Client: The target is Pseudomonas secretion protein G, from Morganella: MTDYSDERLLAEISLAGILAGKYQEAESIATWLLTQDKKYHESGKLIMVTSWHACKRYTDIINLLSEECSASLLPFKALSEYHIGLNHTLKNTIKTLKSDGNNELMAFAKQFEEDLFL

The starting nanobody, numbered sequentially, is: QVQLVESGGGLVQAGGSLRLSCAASGRTFGIFAMGWFRQAPGKERESVAAISLSGSSTHYADSVKGRFTISRDNSKNTVYLQMNSLKPEDTAVYYCAALIFSLGGYWGVVLYWGQGTQVTVSS

Folding the sequences together gives this model.
């Protein structure tokens, strides 16, 4: 509980830092989280992909999220696949979001699919 | 890339009203939650209001509740901020933002920012 609260604080500080252009600092925190217990890896990945998205590092995002990842990170994968034109893989990511996501992630997937195919 | 362009800012007397608009370009406007943020001189940028991608859920900073209303029109790729009962403390540059969902209780991850529009409230 205390560790989870500290994790969220670090993520919030890191995301605010990314808005201010502090990419290196945010990525250092993310790297540290990724070396910790598996329960911190979602936050580490979130910070990393947010920084990489701001820097347009789409292939890096896709590679990080290619194997196992939380459905809550899949919007970053989908956006990255869209940006570099990986349409086949993007359709699979959307399908996963529709089957495994919560209501917000399902709404994202449905709208994304509609916007791209209209 | 999504591009966001704000309009509707200006000078207004305290107690007055302004309506900000944010026009979004790009094919994927509807996949984003949208928000308005503001930054007063010498202060950190702060969230003002946010609206879910469907428009069904809205959130407001305590300082603007009851005075400001966020809305969106997905057919026009536009988000609005109706600002009523304006106070000098509302003076700031207002930024439109496109967001992806918050994870684990964060308020949304901002992916795209507008250039900002100045709102000045005189007493």
């Amino acid at each position: 509980m205390t560790d989870y609260s500290d994790e969220r604080l670090l993520a919030e500080i890191s995301l605010a830092g990314i808005l201010a252009g502090k990419y290196q600092e945010a990525e250092s925190i993310a790297t540290w989280l990724l070396t910790q217990d598996k329960k911190y890896h979602e936050s580490g990945k979130l910070i990393m992909v947010t920084s990489w998205h701001a820097c347009k590092r789409y292939t890096d995002i896709i590679n990080l999220l290619s194997e196992e990842c939380s459905a809550s990170l899949l919007p970053f994968k989908a956006l990255s696949e869209y940006h570099i034109g990986l349409n086949h893989t993007l359709k699979n990511t959307i399908k996963t979001l529709k089957s495994d996501g919560n209501n917000e992630l399902m709404a994202f997937a449905k709208q994304f699919e509609e916007d791209l195919f209209l | 890339q999504v591009q966001l362009v704000e309009s509707g800012g200006g000078l207004v007397q305290a107690g007055g009203s302004l309506r900000l608009s944010c026009a979004a370009s790009g094919r994927t406007f509807g996949i984003f939650a949208m928000g308005w943020f503001r930054q007063a001189p010498g202060k950190e940028r702060e969230s003002v209001a946010a609206i879910s991608l469907s428009g069904s859920s809205t959130h407001y900073a305590d300082s603007v509740k009851g005075r400001f209303t966020i809305s969106r029109d997905n057919s026009k790729n536009t988000v609005y901020l109706q600002m009523n009962s304006l106070k000098p403390e509302d003076t700031a540059v207002y930024y439109c933002a496109a967001l992806i969902f918050s994870l684990g209780g964060y308020w949304g991850v901002v992916l795209y920012w507008g250039q900002g529009t100045q709102v000045t409230v005189s007493s």

Consultant: Every structure and effect on binding here is a computational prediction, not a measurement.

Client: If we swap in I31E+G104S, does the binder hold on any differently?

Consultant: The starting design has no reliable placement, so its contacts are unknown. The mutant is predicted to lose hold. It cannot be placed either, leaving the cause open.

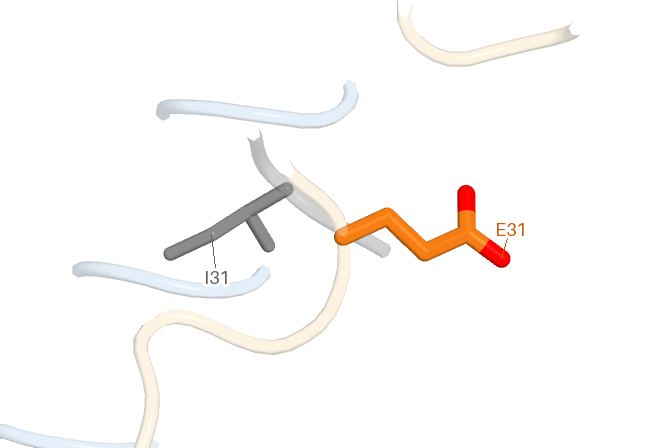
I31E, with the old side chain gray and the new orange; target residues, otherwise blue, are too distant to appear. These views use one predicted model apiece and draw its polar contacts as dashes; a bond that most other predictions lack is treated as absent in the text.

Client: Weaker or stronger: the binder with G105D+V109N, in CDR3?

Consultant: Weaker, by prediction. Both substitutions add polarity, but no dependable contacts explain the loss.

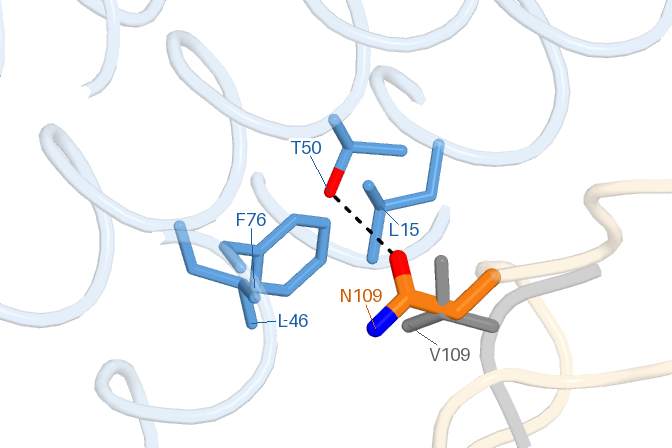
V109N with target Leu15, Leu46, Thr50 and Phe76.

Client: Does L103M+L111Y, also in CDR3, leave affinity intact?

Consultant: Yes, predicted affinity is about the same. Both leucines give way to other sizeable side chains, and placement remains uncertain. The starting design stays the incumbent.

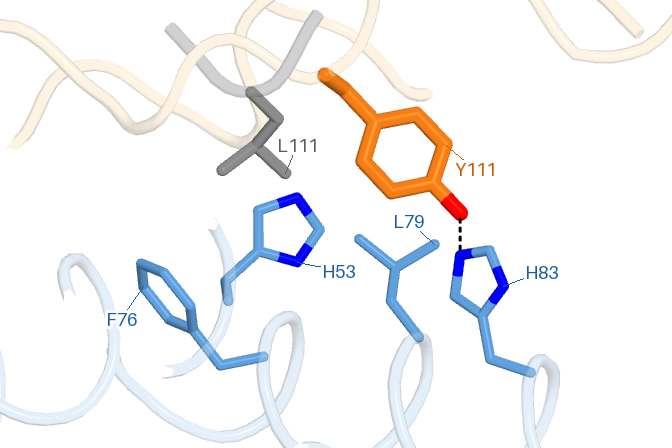
L111Y with target His53, Phe76, Leu79 and His83.

Client: Rate I31S+L111N as positive, negative, or null for affinity.

Consultant: Negative, most likely, as modelled. Losing hydrophobic side chains in CDR1 and CDR3 may matter, but their effects cannot be separated.

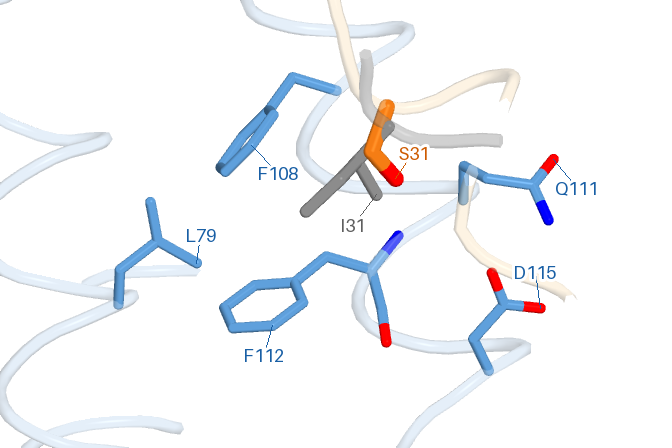
I31S with target Leu79, Phe108, Gln111 and Phe112.

Client: Evaluate L103V+G105D: better binder, worse binder, or equivalent?

Consultant: Equivalent, by prediction. Neither new CDR3 residue touches the target consistently, which may explain the indifference.

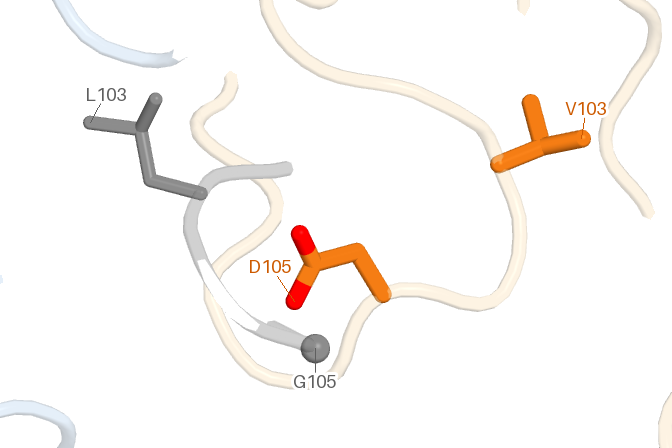
L103V+G105D, with no target residue near enough to draw.

Client: With T28S+L103V+V110R, does the binder hold on any differently?

Consultant: Yes, its predicted hold weakens. L103V also appears in the preceding neutral mutant, so suspicion leans toward the other two, without contacts to confirm it.

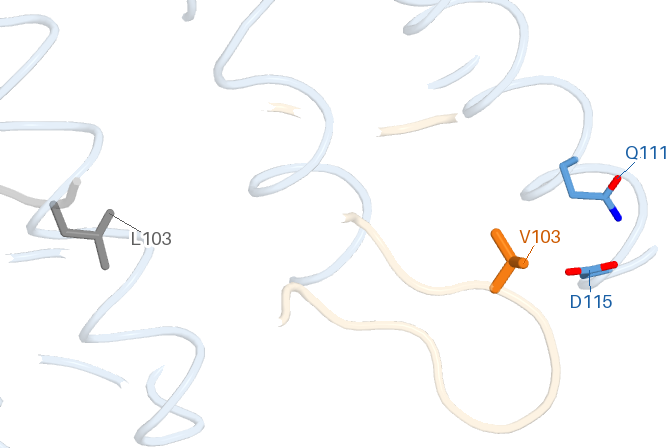
L103V with target Gln111 and Asp115.

Client: Weaker or stronger with I31E+L103K?

Consultant: Weaker, as computed, and again without a trustworthy placement. Each mutant making binder Ile31 polar fares worse, suggesting a hydrophobic preference, though none changes it alone.

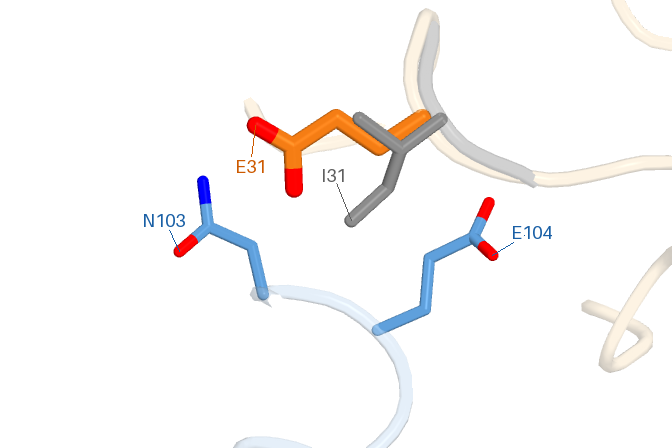
I31E with target Asn103 and Glu104.

Client: Does L53K+Y112F leave affinity intact?

Consultant: No, predicted affinity drops. CDR2 gains a charge and CDR3 loses a hydroxyl, but the geometry is too uncertain to say which matters.

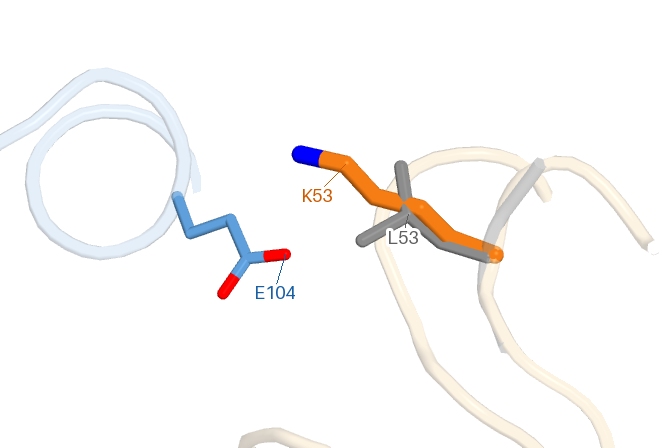
L53K with target Glu104.

Client: Rate R27K+S102H+V109P, spanning CDR1 and CDR3: positive, negative, or null?

Consultant: Positive, most likely, for predicted affinity, and this mutant becomes the incumbent. The binder now has a credible placement. Its Pro109 rests against target Thr50 and Phe76, Lys27 grazes target Tyr82, and His102 finds no consistent partner. Proline may stiffen CDR3 while supplying a nonpolar surface, but the credit belongs to the trio.

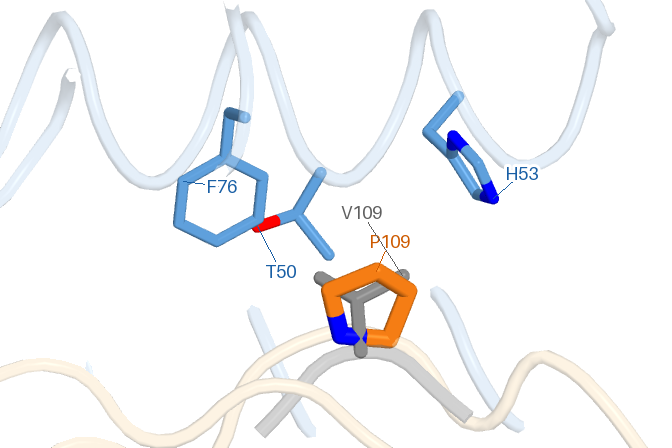
V109P with target Thr50, His53 and Phe76.

Client: Evaluate H102L+L111E: better, worse, or equivalent?

Consultant: Binder His102 has no regular partner, while Leu111 lies against target His53. The prediction is equivalent, so the incumbent stays. Leu102 is likewise unengaged, and Glu111 hydrogen-bonds to target His53 and His83. Binder Ile100 gains target His53, while binder Tyr106 loses target Arg8. The new hydrogen bonds may merely offset the cost of taking a charge out of water.

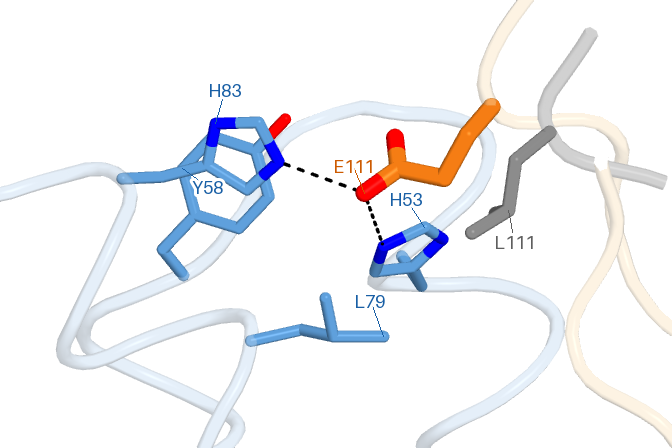
L111E with target His53, Tyr58, Leu79 and His83.

Client: If we swap in S52R+I100V, does the hold change?

Consultant: Ser52, in CDR2, hydrogen-bonds to target Glu104, and Ile100, in CDR3, nestles against target Pro75, Phe76 and Leu79. The mutant is predicted to lose hold, and its placement becomes unreliable. Arginine may be too bulky, or valine too short to fill that hydrophobic patch.

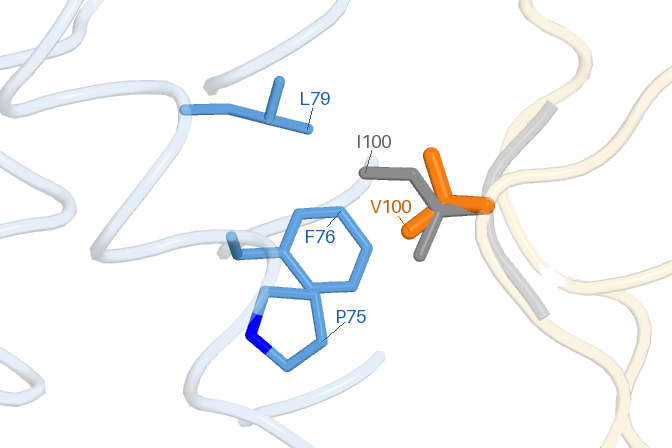
I100V with target Pro75, Phe76 and Leu79.

Client: Weaker or stronger: the binder with G30T+I100S?

Consultant: Gly30, in CDR1, skims target Gln111 and Asp115, and binder Ile100 covers the same patch as before. The prediction is far weaker, with no dependable placement. Serine gives up more nonpolar surface than valine, which fits the larger loss, although threonine could also crowd CDR1.

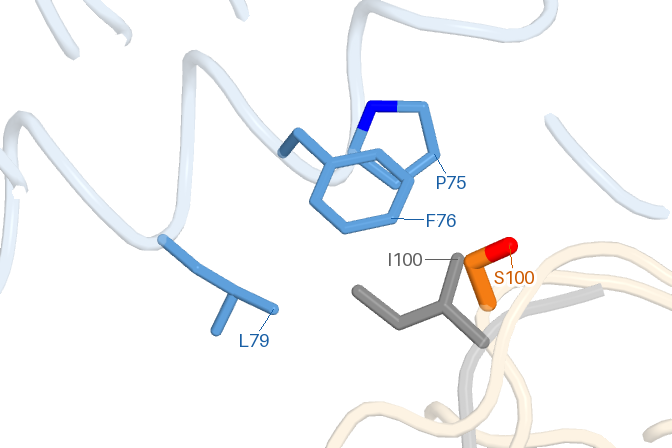
I100S with target Pro75, Phe76 and Leu79.

Client: Does F101L+G105Y leave affinity intact?

Consultant: In CDR3, Phe101 makes no lasting contact and Gly105 only brushes target Arg8 and Glu12. Predicted affinity actually increases greatly, making this the incumbent. Leu101 fits against target Glu104, Leu105 and Phe108, and Tyr105 against target Arg8 and Leu46. Binder Phe32 gains target Leu79 and binder Tyr112 hydrogen-bonds to target His53, while binder Ser52 and Tyr106 lose target Glu104 and Arg8, respectively. Engaging two nearly idle positions probably explains the gain, in unknown shares.

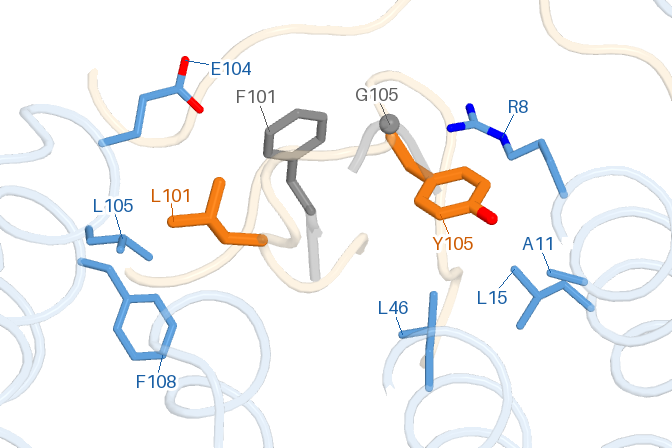
F101L+G105Y with target Arg8, Leu46, Glu104, Leu105 and Phe108.

Client: Rate T28N+I31M+H102V as positive, negative, or null.

Consultant: Thr28 touches target Tyr82, and Ile31 meets target Phe108, Gln111 and Phe112. In this incumbent, His102 hydrogen-bonds to target Glu42 and touches Leu46, Ser72 and Leu73. The prediction is strongly negative. Asn28 shifts to target Gln111, Met31 keeps the same partners, and Val102 touches target Leu46 and Phe76 without the hydrogen bond. Despite some new contacts elsewhere, binder Phe32, Ile100 and Leu101 lose target Leu79, Pro75 and Phe108, respectively. The missing bond and disturbed packing may both contribute; the earlier tolerance of H102L involves a histidine not yet engaged.

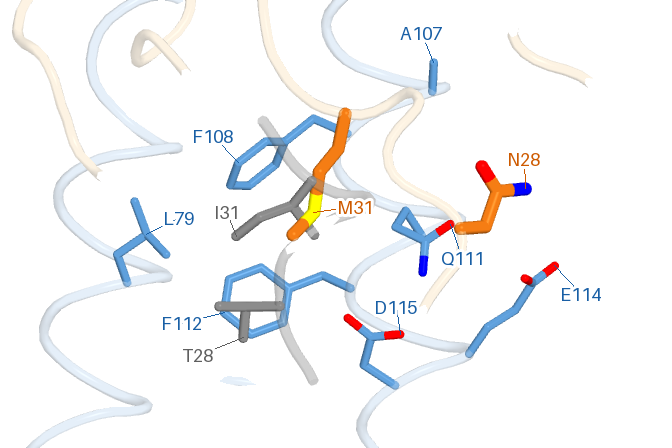
T28N+I31M with target Leu79, Phe108, Gln111 and Phe112.

Client: Evaluate L99Q+L101R: better binder, worse binder, or equivalent?

Consultant: In CDR3, Leu99 has no stable target contact, while Leu101 meets target Glu104, Leu105 and Phe108. It is a better binder by prediction, and becomes the incumbent. Arg101 forms a salt bridge with target Glu104, and Gln99 stays unengaged. Binder Thr28 and framework Arg45 gain target Phe112 and Leu19, respectively, while binder Leu103 loses target Leu105. Charge pairing is the likeliest reason, though Gln99 could help indirectly.

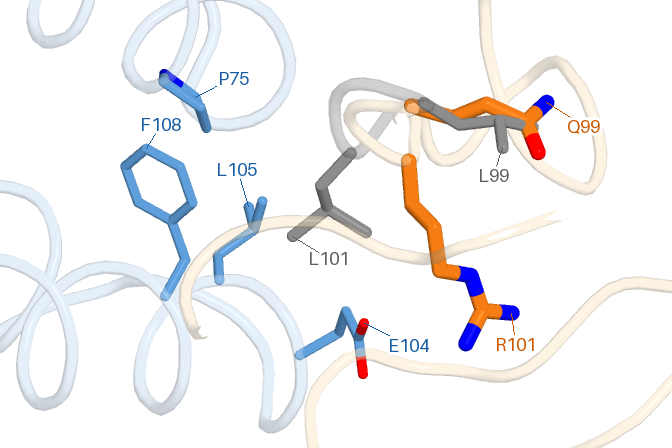
L99Q+L101R with target Pro75, Glu104, Leu105 and Phe108.

Client: If we swap in H102S+P109Q, does the binder hold on any differently?

Consultant: His102 still bonds to target Glu42 and touches Leu46, Ser72 and Leu73, while Pro109 sits against target Leu46, Thr50 and Phe76. The predicted hold weakens sharply. Ser102 reaches only target Ser72, hydrogen-bonding to its backbone, and Gln109 has no lasting partner. Binder Leu103 and Trp107 pick up contacts, but Arg101 loses its salt bridge and Tyr112 its hydrogen bond to target His83. Together, the substitutions seem to unseat much of CDR3.

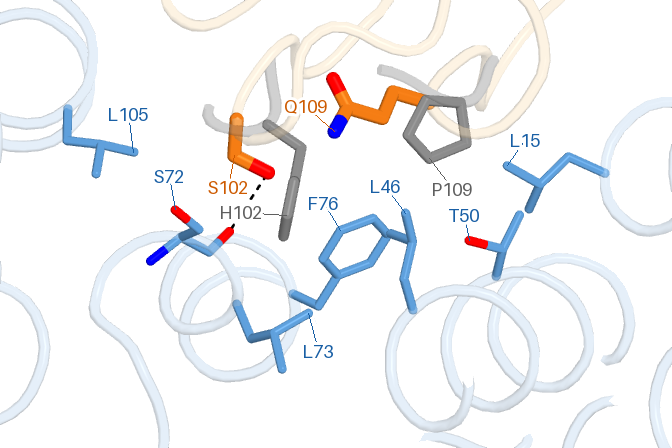
H102S+P109Q with target Leu46, Thr50, Ser72, Leu73 and Phe76.

Client: Which design is best overall?

Consultant: The one carrying R27K+L99Q+F101R+S102H+G105Y+V109P is predicted to bind far better than the start, with moderate confidence in its interface: QVQLVESGGGLVQAGGSLRLSCAASGKTFGIFAMGWFRQAPGKERESVAAISLSGSSTHYADSVKGRFTISRDNSKNTVYLQMNSLKPEDTAVYYCAAQIRHLGYYWGPVLYWGQGTQVTVSS

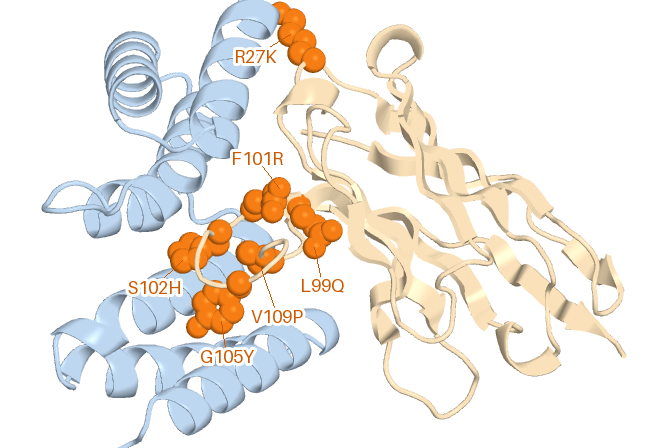
The final complex, with the target pale blue, the binder pale orange and side chains that differ from the start as orange spheres.

Client: What does this target want from a binder?

Consultant: The predictions favor nonpolar cover for its helices, supplied largely by CDR3. That means isoleucine at 100 against target Pro75, Phe76, Leu79 and Phe108, and proline at 109 against target Leu46, Thr50 and Phe76. In CDR1, isoleucine at 31 covers target Phe108 and Phe112.

They also favor specific polar partners: arginine at 101 for target Glu104, histidine at 102 for target Glu42, and tyrosine at 112 for target His83. Tyrosine at 105 does both jobs, lying against target Arg8, Ala11 and Leu46 while hydrogen-bonding to Glu7 and Ser43.

They disfavor making binder Ile31 polar, shrinking Ile100, placing an amide at 109, or replacing His102 once it is engaged. Since every mutant combines substitutions, each single-position preference remains an inference.